The target is the head-tail joining protein, or possibly one domain of it.

Target sequence: MTTQKPNNTNDRLTQRELIDKAFTYLNAFKRHRALAHIKRNERDYEKANYHEMRAYQTFDSLELSLRAIQRGQRDLDGGDE

Starting nanobody, numbered sequentially along the chain: QVQLQESGGGVVGPGGSLRLACAFSGRTSSIKNVAWFRQTPGEERDFVAAIFWSGGITSYGDFVEGRFTITRDNAKNTVNLQMNFLKPEDTADYYCAAVDRRFYSGRFDYWGQGTQVTVSS

All structures and effects on binding here are computed predictions, not measurements.

The first step changes the binder's Phe52 to Tyr in CDR2 and Arg107 to Lys in CDR3; the old residues pack on the target's Glu52 and Glu46, respectively. Modeling suggests that the binder retains about the same affinity, so the starting design remains the template, the best design so far. Both contacts survive, and Tyr52 also reaches the target's Tyr56. These conservative replacements keep the ring and the positive charge, which may be why little changes.

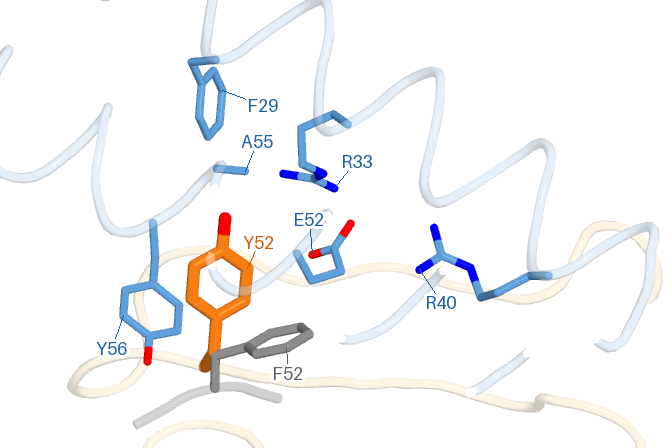
Phe52 to Tyr near target Glu52 and Tyr56, with the old side chain gray, the new one orange and target residues blue. In every panel, a dashed line is a polar contact in that particular model; only those that persist from model to model count as bonds in the text.

Step 2 repeats both replacements and adds Lys32 to Tyr in CDR1 and Ile57 to Leu in CDR2. Lys32 rests on target Met53, and Ile57 on target Phe29 and Phe59. In a word, the prediction is better, and all four enter the template. Tyr32 stays on Met53, Leu57 shifts to target Arg33, and Tyr52 hydrogen-bonds to target Arg40. Since the repeated pair was neutral alone, the gain probably involves Tyr32 or Leu57; an aromatic ring plausibly suits methionine better than lysine does.

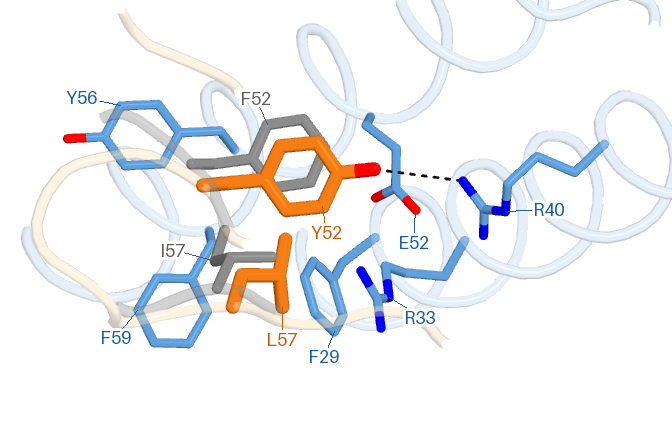
Ile57 to Leu and Phe52 to Tyr among target Phe29, Arg33, Arg40 and Phe59.

Step 3 makes Val99 to Ser and Phe103 to Pro in CDR3. Val99 grazes target Asn49, and Phe103 has no lasting contact. This variant is predicted to bind much better and becomes the template. Ser99 hydrogen-bonds to Asn49, which valine's side chain cannot do. The binder's Asn33 and Tyr52 now engage target Tyr56, while Tyr52 leaves target Arg40 and Glu52, and Leu57 leaves Arg33. Pro103 stays off the target but may stiffen the loop, so the credit cannot be divided.

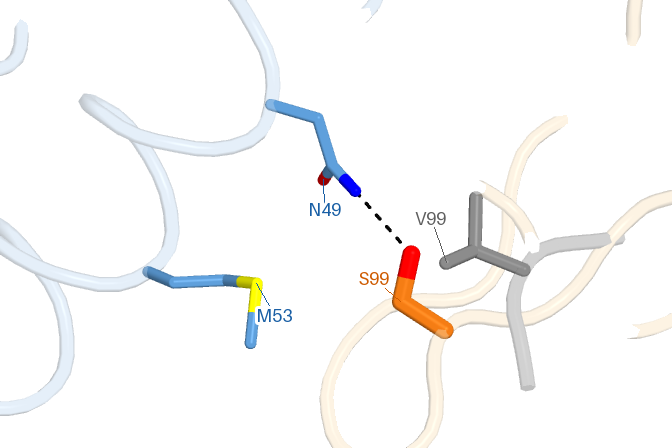
Val99 to Ser beside target Asn49 and Met53.

Step 4 combines Tyr52 to Phe, Ser59 to Asn, Lys107 to Leu and Phe108 to Met. In the template, Tyr52 lies on target Tyr56 and hydrogen-bonds to Asp60, Ser59 hydrogen-bonds to target Glu52, and Lys107 and Phe108 rest on target Glu46 and Asn49. With these in place, the binder is predicted to fall far below the template, which stands. No reliable pose emerges. Losing the hydroxyl that bonds to Asp60, or the positive charge beside Glu46, could contribute.

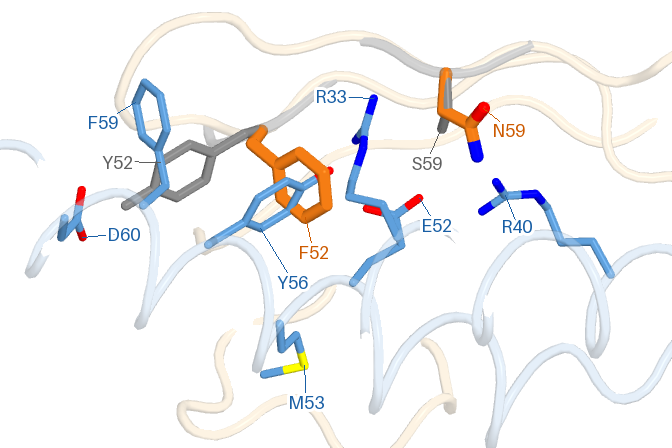
Tyr52 to Phe and Ser59 to Asn, overlaid near target Glu52, Tyr56 and Asp60.

Step 5 tries Ile51 to Phe, Tyr52 to Arg, Leu57 to His and Phe108 to Leu. Ile51 skims target Tyr56, Tyr52 holds Tyr56 and Asp60, Leu57 sits against Phe29, Tyr56 and Phe59, and Phe108 against Asn49. For this variant, predicted affinity declines sharply, and it is dropped. The binder docks differently, with Arg52 near the like-charged target Arg40, His57 on Tyr45 and Leu108 on Tyr56. More polar side chains at 52 and 57 may suit the original aromatic patch poorly.

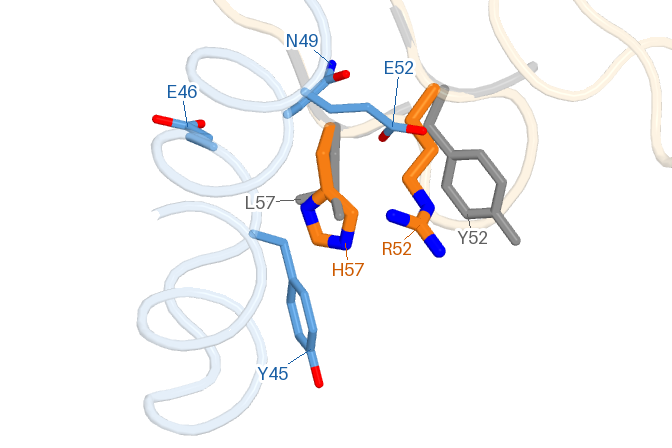
Leu57 to His and Tyr52 to Arg, overlaid near target Tyr45, Asn49 and Glu52.

Step 6 changes Ser54 to Gly in CDR2, with Arg102 to Gly and Ser105 to Leu in CDR3. Only Ser105 meets the target, lightly, at Tyr50. Modeling suggests a large loss of affinity, so the template is unchanged. The complex is too uncertain to read, and the old contacts offer no explanation, though glycines could loosen the loops.

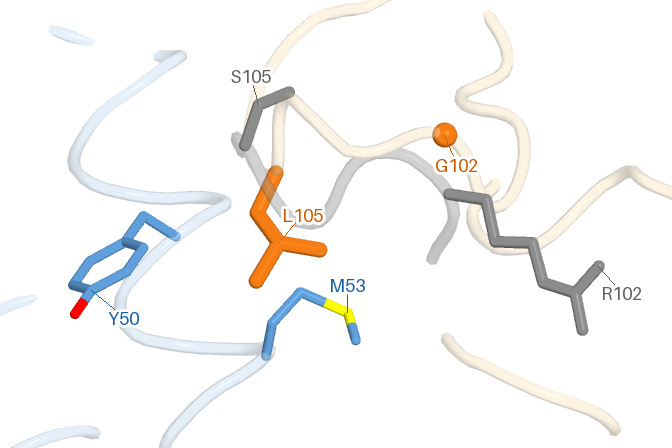
Ser105 to Leu and Arg102 to Gly, with target Tyr50 and Met53.

Step 7 brings Ile51 to Phe, Tyr52 to Thr and Ser105 to Asp. Ile51 and Ser105 brush target Tyr56 and Tyr50, while Tyr52 engages Tyr56 and Asp60. Summed up, the prediction is much worse, and nothing is kept. There is no dependable pose, but threonine seems too short to do the tyrosine's work.

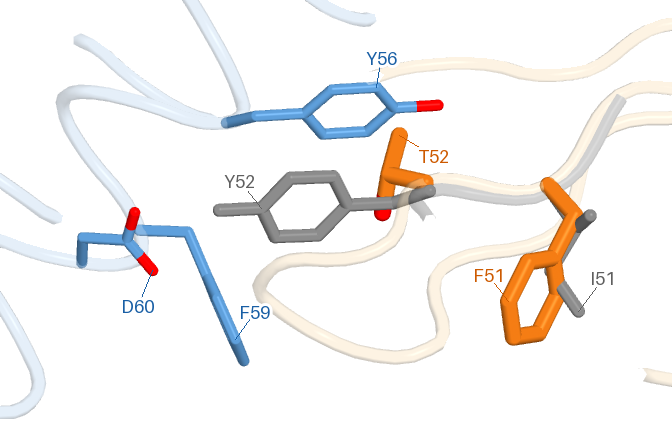
Tyr52 to Thr and Ile51 to Phe, overlaid near target Tyr56, Phe59 and Asp60.

Step 8 pairs Tyr52 to Arg, at the same Tyr56 and Asp60 contact, with Gly106 to Tyr in CDR3, where the backbone hydrogen-bonds to target Asn49. The variant is expected to bind far worse and is set aside. In an altered pose, Arg52 forms a salt bridge with target Glu52, and Tyr106 lies among target Phe29, Arg33, Ala55, Tyr56 and Phe59. These attractive contacts apparently fail to repay the loss of the old arrangement, which may have no room for a ring at 106.

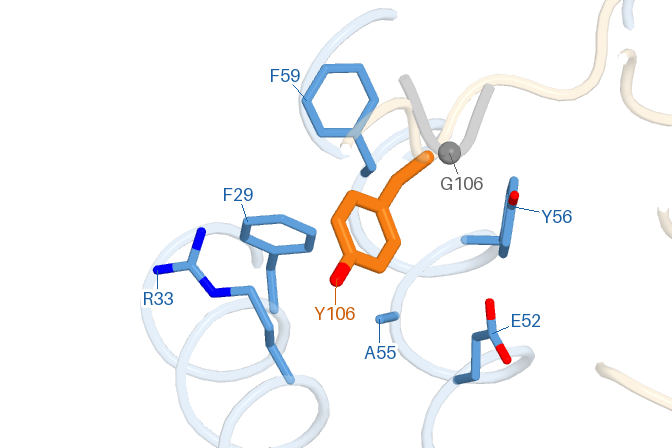
Gly106 to Tyr, overlaid near target Phe29, Arg33, Tyr56 and Phe59.

Step 9 takes just Ser54 to Gly and Ser105 to Leu, the former serine having no steady partner and the latter just reaching target Tyr50. With this pair, the binder is predicted to underperform the template badly, and neither is adopted. Its placement is unresolved. The Arg102 replacement of step 6 is thus not needed for such a loss.

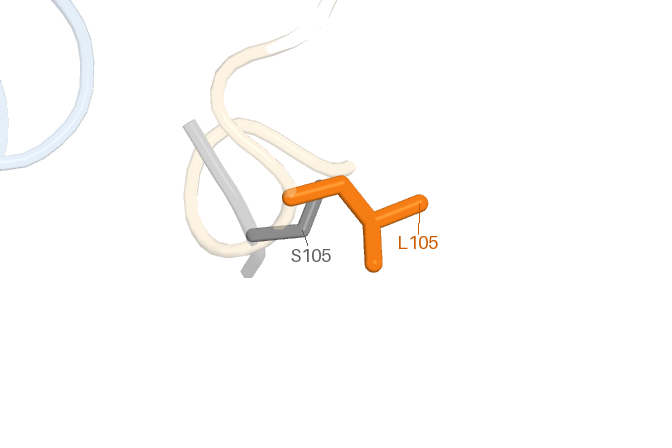
Ser105 to Leu, with no target residue close enough to be drawn.

Step 10 makes Asn33 to His, Ser59 to Lys, Ser105 to Asn and Phe108 to Tyr. Asn33, in CDR1, hydrogen-bonds to target Asn49 and Tyr56, and Ser59 to Glu52; Ser105 skims Tyr50 and Phe108 leans on Asn49. Predicted affinity drops steeply, leaving the template as it is. No trustworthy pose results. Larger side chains at 33 and 59 may disrupt closely fitted hydrogen bonds, even though lysine complements glutamate in charge.

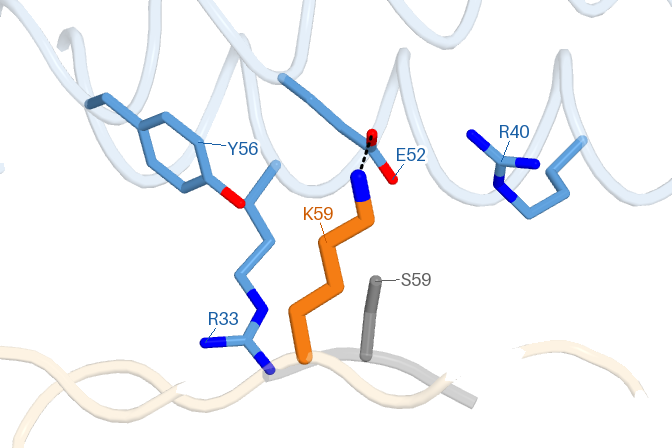
Ser59 to Lys near target Arg33, Arg40 and Glu52.

Step 11 combines Tyr32 to Ile, Ser105 to Asn, Gly106 to Ser and Phe108 to Asn. Tyr32 covers target Met53 and Tyr56, Ser105 brushes Tyr50, and Gly106 and Phe108 meet Asn49. Modeling suggests that much affinity is lost, and the variant is discarded. Without a credible pose, the removal of both aromatic rings and crowding at 106 remain only suspects.

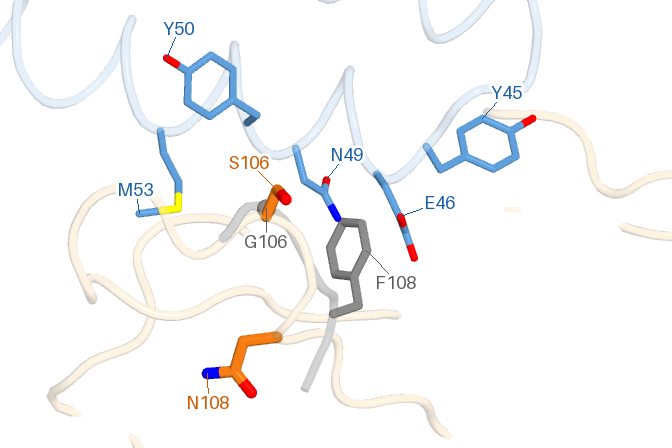
Gly106 to Ser and Phe108 to Asn near target Tyr45, Glu46 and Asn49.

Step 12 makes Trp53 to Leu in CDR2, with Asp100 to Glu and Ser105 to Leu in CDR3. Trp53 has no stable contact, while Asp100 and Ser105 graze target Met53 and Tyr50. The predicted verdict is better, and all three join the template. Leu105 packs against target Tyr50, Met53 and Arg54, and the binder's Phe108 gains Tyr45; Leu53 and Glu100 add no contacts. Leucine plausibly covers a nonpolar patch that serine hardly reaches. Yet it also featured in steps 6 and 9, so either Gly54 did the damage there or Leu105 needs its present companions.

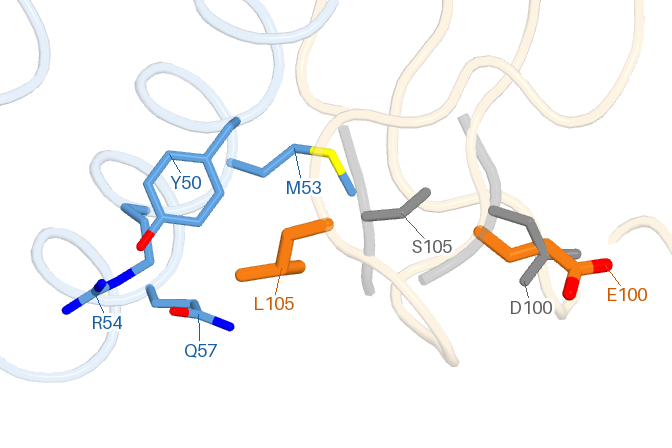
Ser105 to Leu and Asp100 to Glu beside target Tyr50, Met53 and Arg54.

Step 13 changes Ile51 to Ser, Leu57 to Ser and Thr58 to Ser, all in CDR2. Ile51 skims target Tyr56, Leu57 lies against Phe29, Tyr56 and Phe59, and Thr58's backbone bonds to Arg33. This variant is expected to bind much worse and is not retained. The pose is uncertain, but serine at 57 would probably leave the target's aromatic cluster uncovered.

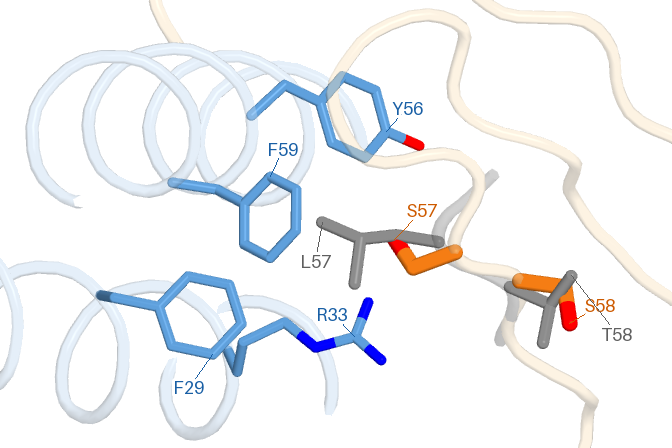
Leu57 to Ser and Thr58 to Ser, overlaid near target Phe29, Arg33, Tyr56 and Phe59.

Step 14 tries Gly55 to Glu in CDR2, Gly106 to Ser and Phe108 to Glu. Gly55 brushes target Phe59, Gly106 bonds to Asn49, and Phe108 rests on Tyr45 and Asn49. So changed, the binder is predicted to trail far behind the template, which stays. No convincing complex forms. Glutamates are likely poor partners for these aromatic surfaces, and Gly106 again gains a side chain.

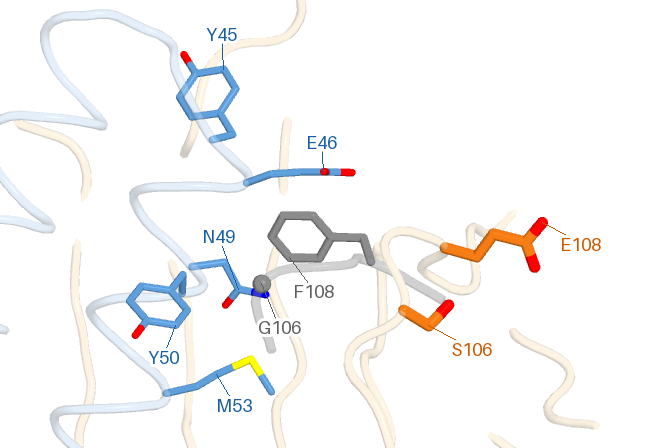
Gly106 to Ser and Phe108 to Glu, overlaid near target Tyr45, Glu46 and Asn49.

Step 15 makes Asn33 to Trp, Ser99 to Asn and Arg101 to Gln. Asn33 and Ser99 both hydrogen-bond to target Asn49, Asn33 also holds Tyr56, and Arg101 grazes Met53. Computed affinity falls heavily, and the replacements are rejected. The model cannot place the binder reliably; added bulk may crowd the polar network around Asn49.

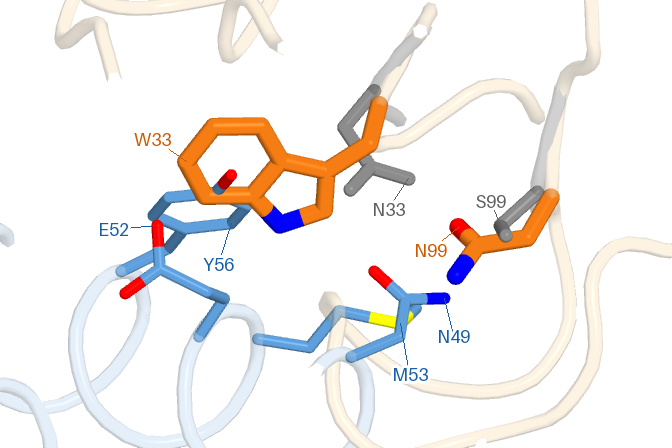
Asn33 to Trp and Ser99 to Asn, overlaid near target Asn49, Met53 and Tyr56.

Step 16 reverts Tyr32 to Lys and Tyr52 to Phe. Both tyrosines touch target Tyr56, with Tyr32 also on Met53 and Tyr52 bonded to Asp60. Modeling suggests a large loss of affinity, and the template holds. No firm pose is found. The starting design tolerated both residues, so the interface seems to have come to depend on one or both tyrosines.

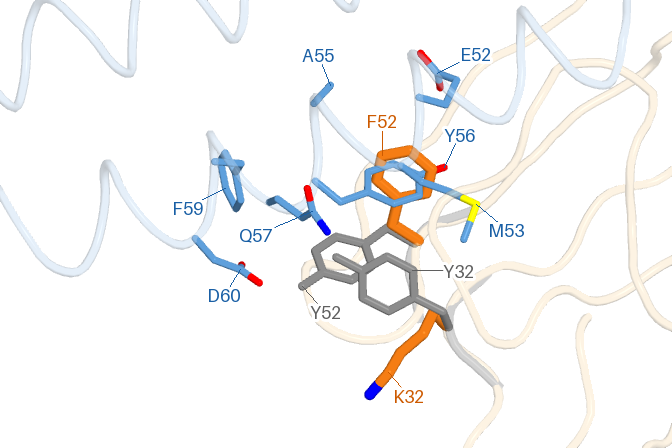
Tyr52 to Phe and Tyr32 to Lys, overlaid near target Met53, Tyr56 and Asp60.

The best design is the template from step 12, predicted to bind far better than the start, with a confidently modeled interface. It carries Tyr32, Tyr52, Leu53, Leu57, Ser99, Glu100, Pro103, Leu105 and Lys107.

Its sequence: QVQLQESGGGVVGPGGSLRLACAFSGRTSSIYNVAWFRQTPGEERDFVAAIYLSGGLTSYGDFVEGRFTITRDNAKNTVNLQMNFLKPEDTADYYCAASERRPYLGKFDYWGQGTQVTVSS

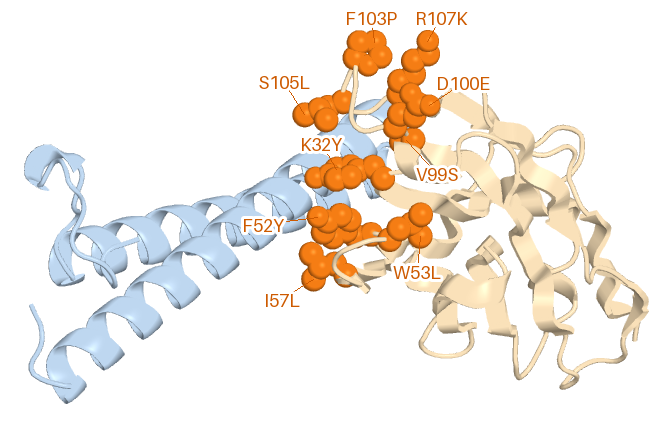
The whole final complex, with the target pale blue, the binder pale orange and side chains that differ from the start as orange spheres.

The predictions favor aromatic and nonpolar cover for this largely helical site: binder Tyr32 on target Met53 and Tyr56, Tyr52 on Tyr56 with its hydroxyl available to Asp60, Leu57 on the Phe29, Tyr56 and Phe59 cluster, Leu105 on Tyr50, Met53 and Arg54, and Phe108 on Tyr45 and Asn49. They favor small partners for the polar spots, with binder Asn33, Ser99 and the Gly106 backbone at target Asn49, and Ser59 at Glu52. The framework also takes part, though its other contacts go untested: binder Phe37 and Phe47 pack on target Tyr45, Glu44 and Asp46 pair with Arg43, and Asp62 bonds to His37.

The predictions disfavor added bulk at binder positions 33, 59 and 106, anything larger than serine at 99, polar replacements at 57 or 108, loss of the tyrosines at 32 and 52, and glycine at 54. Because every step changes several residues, these preferences are inferences from combinations.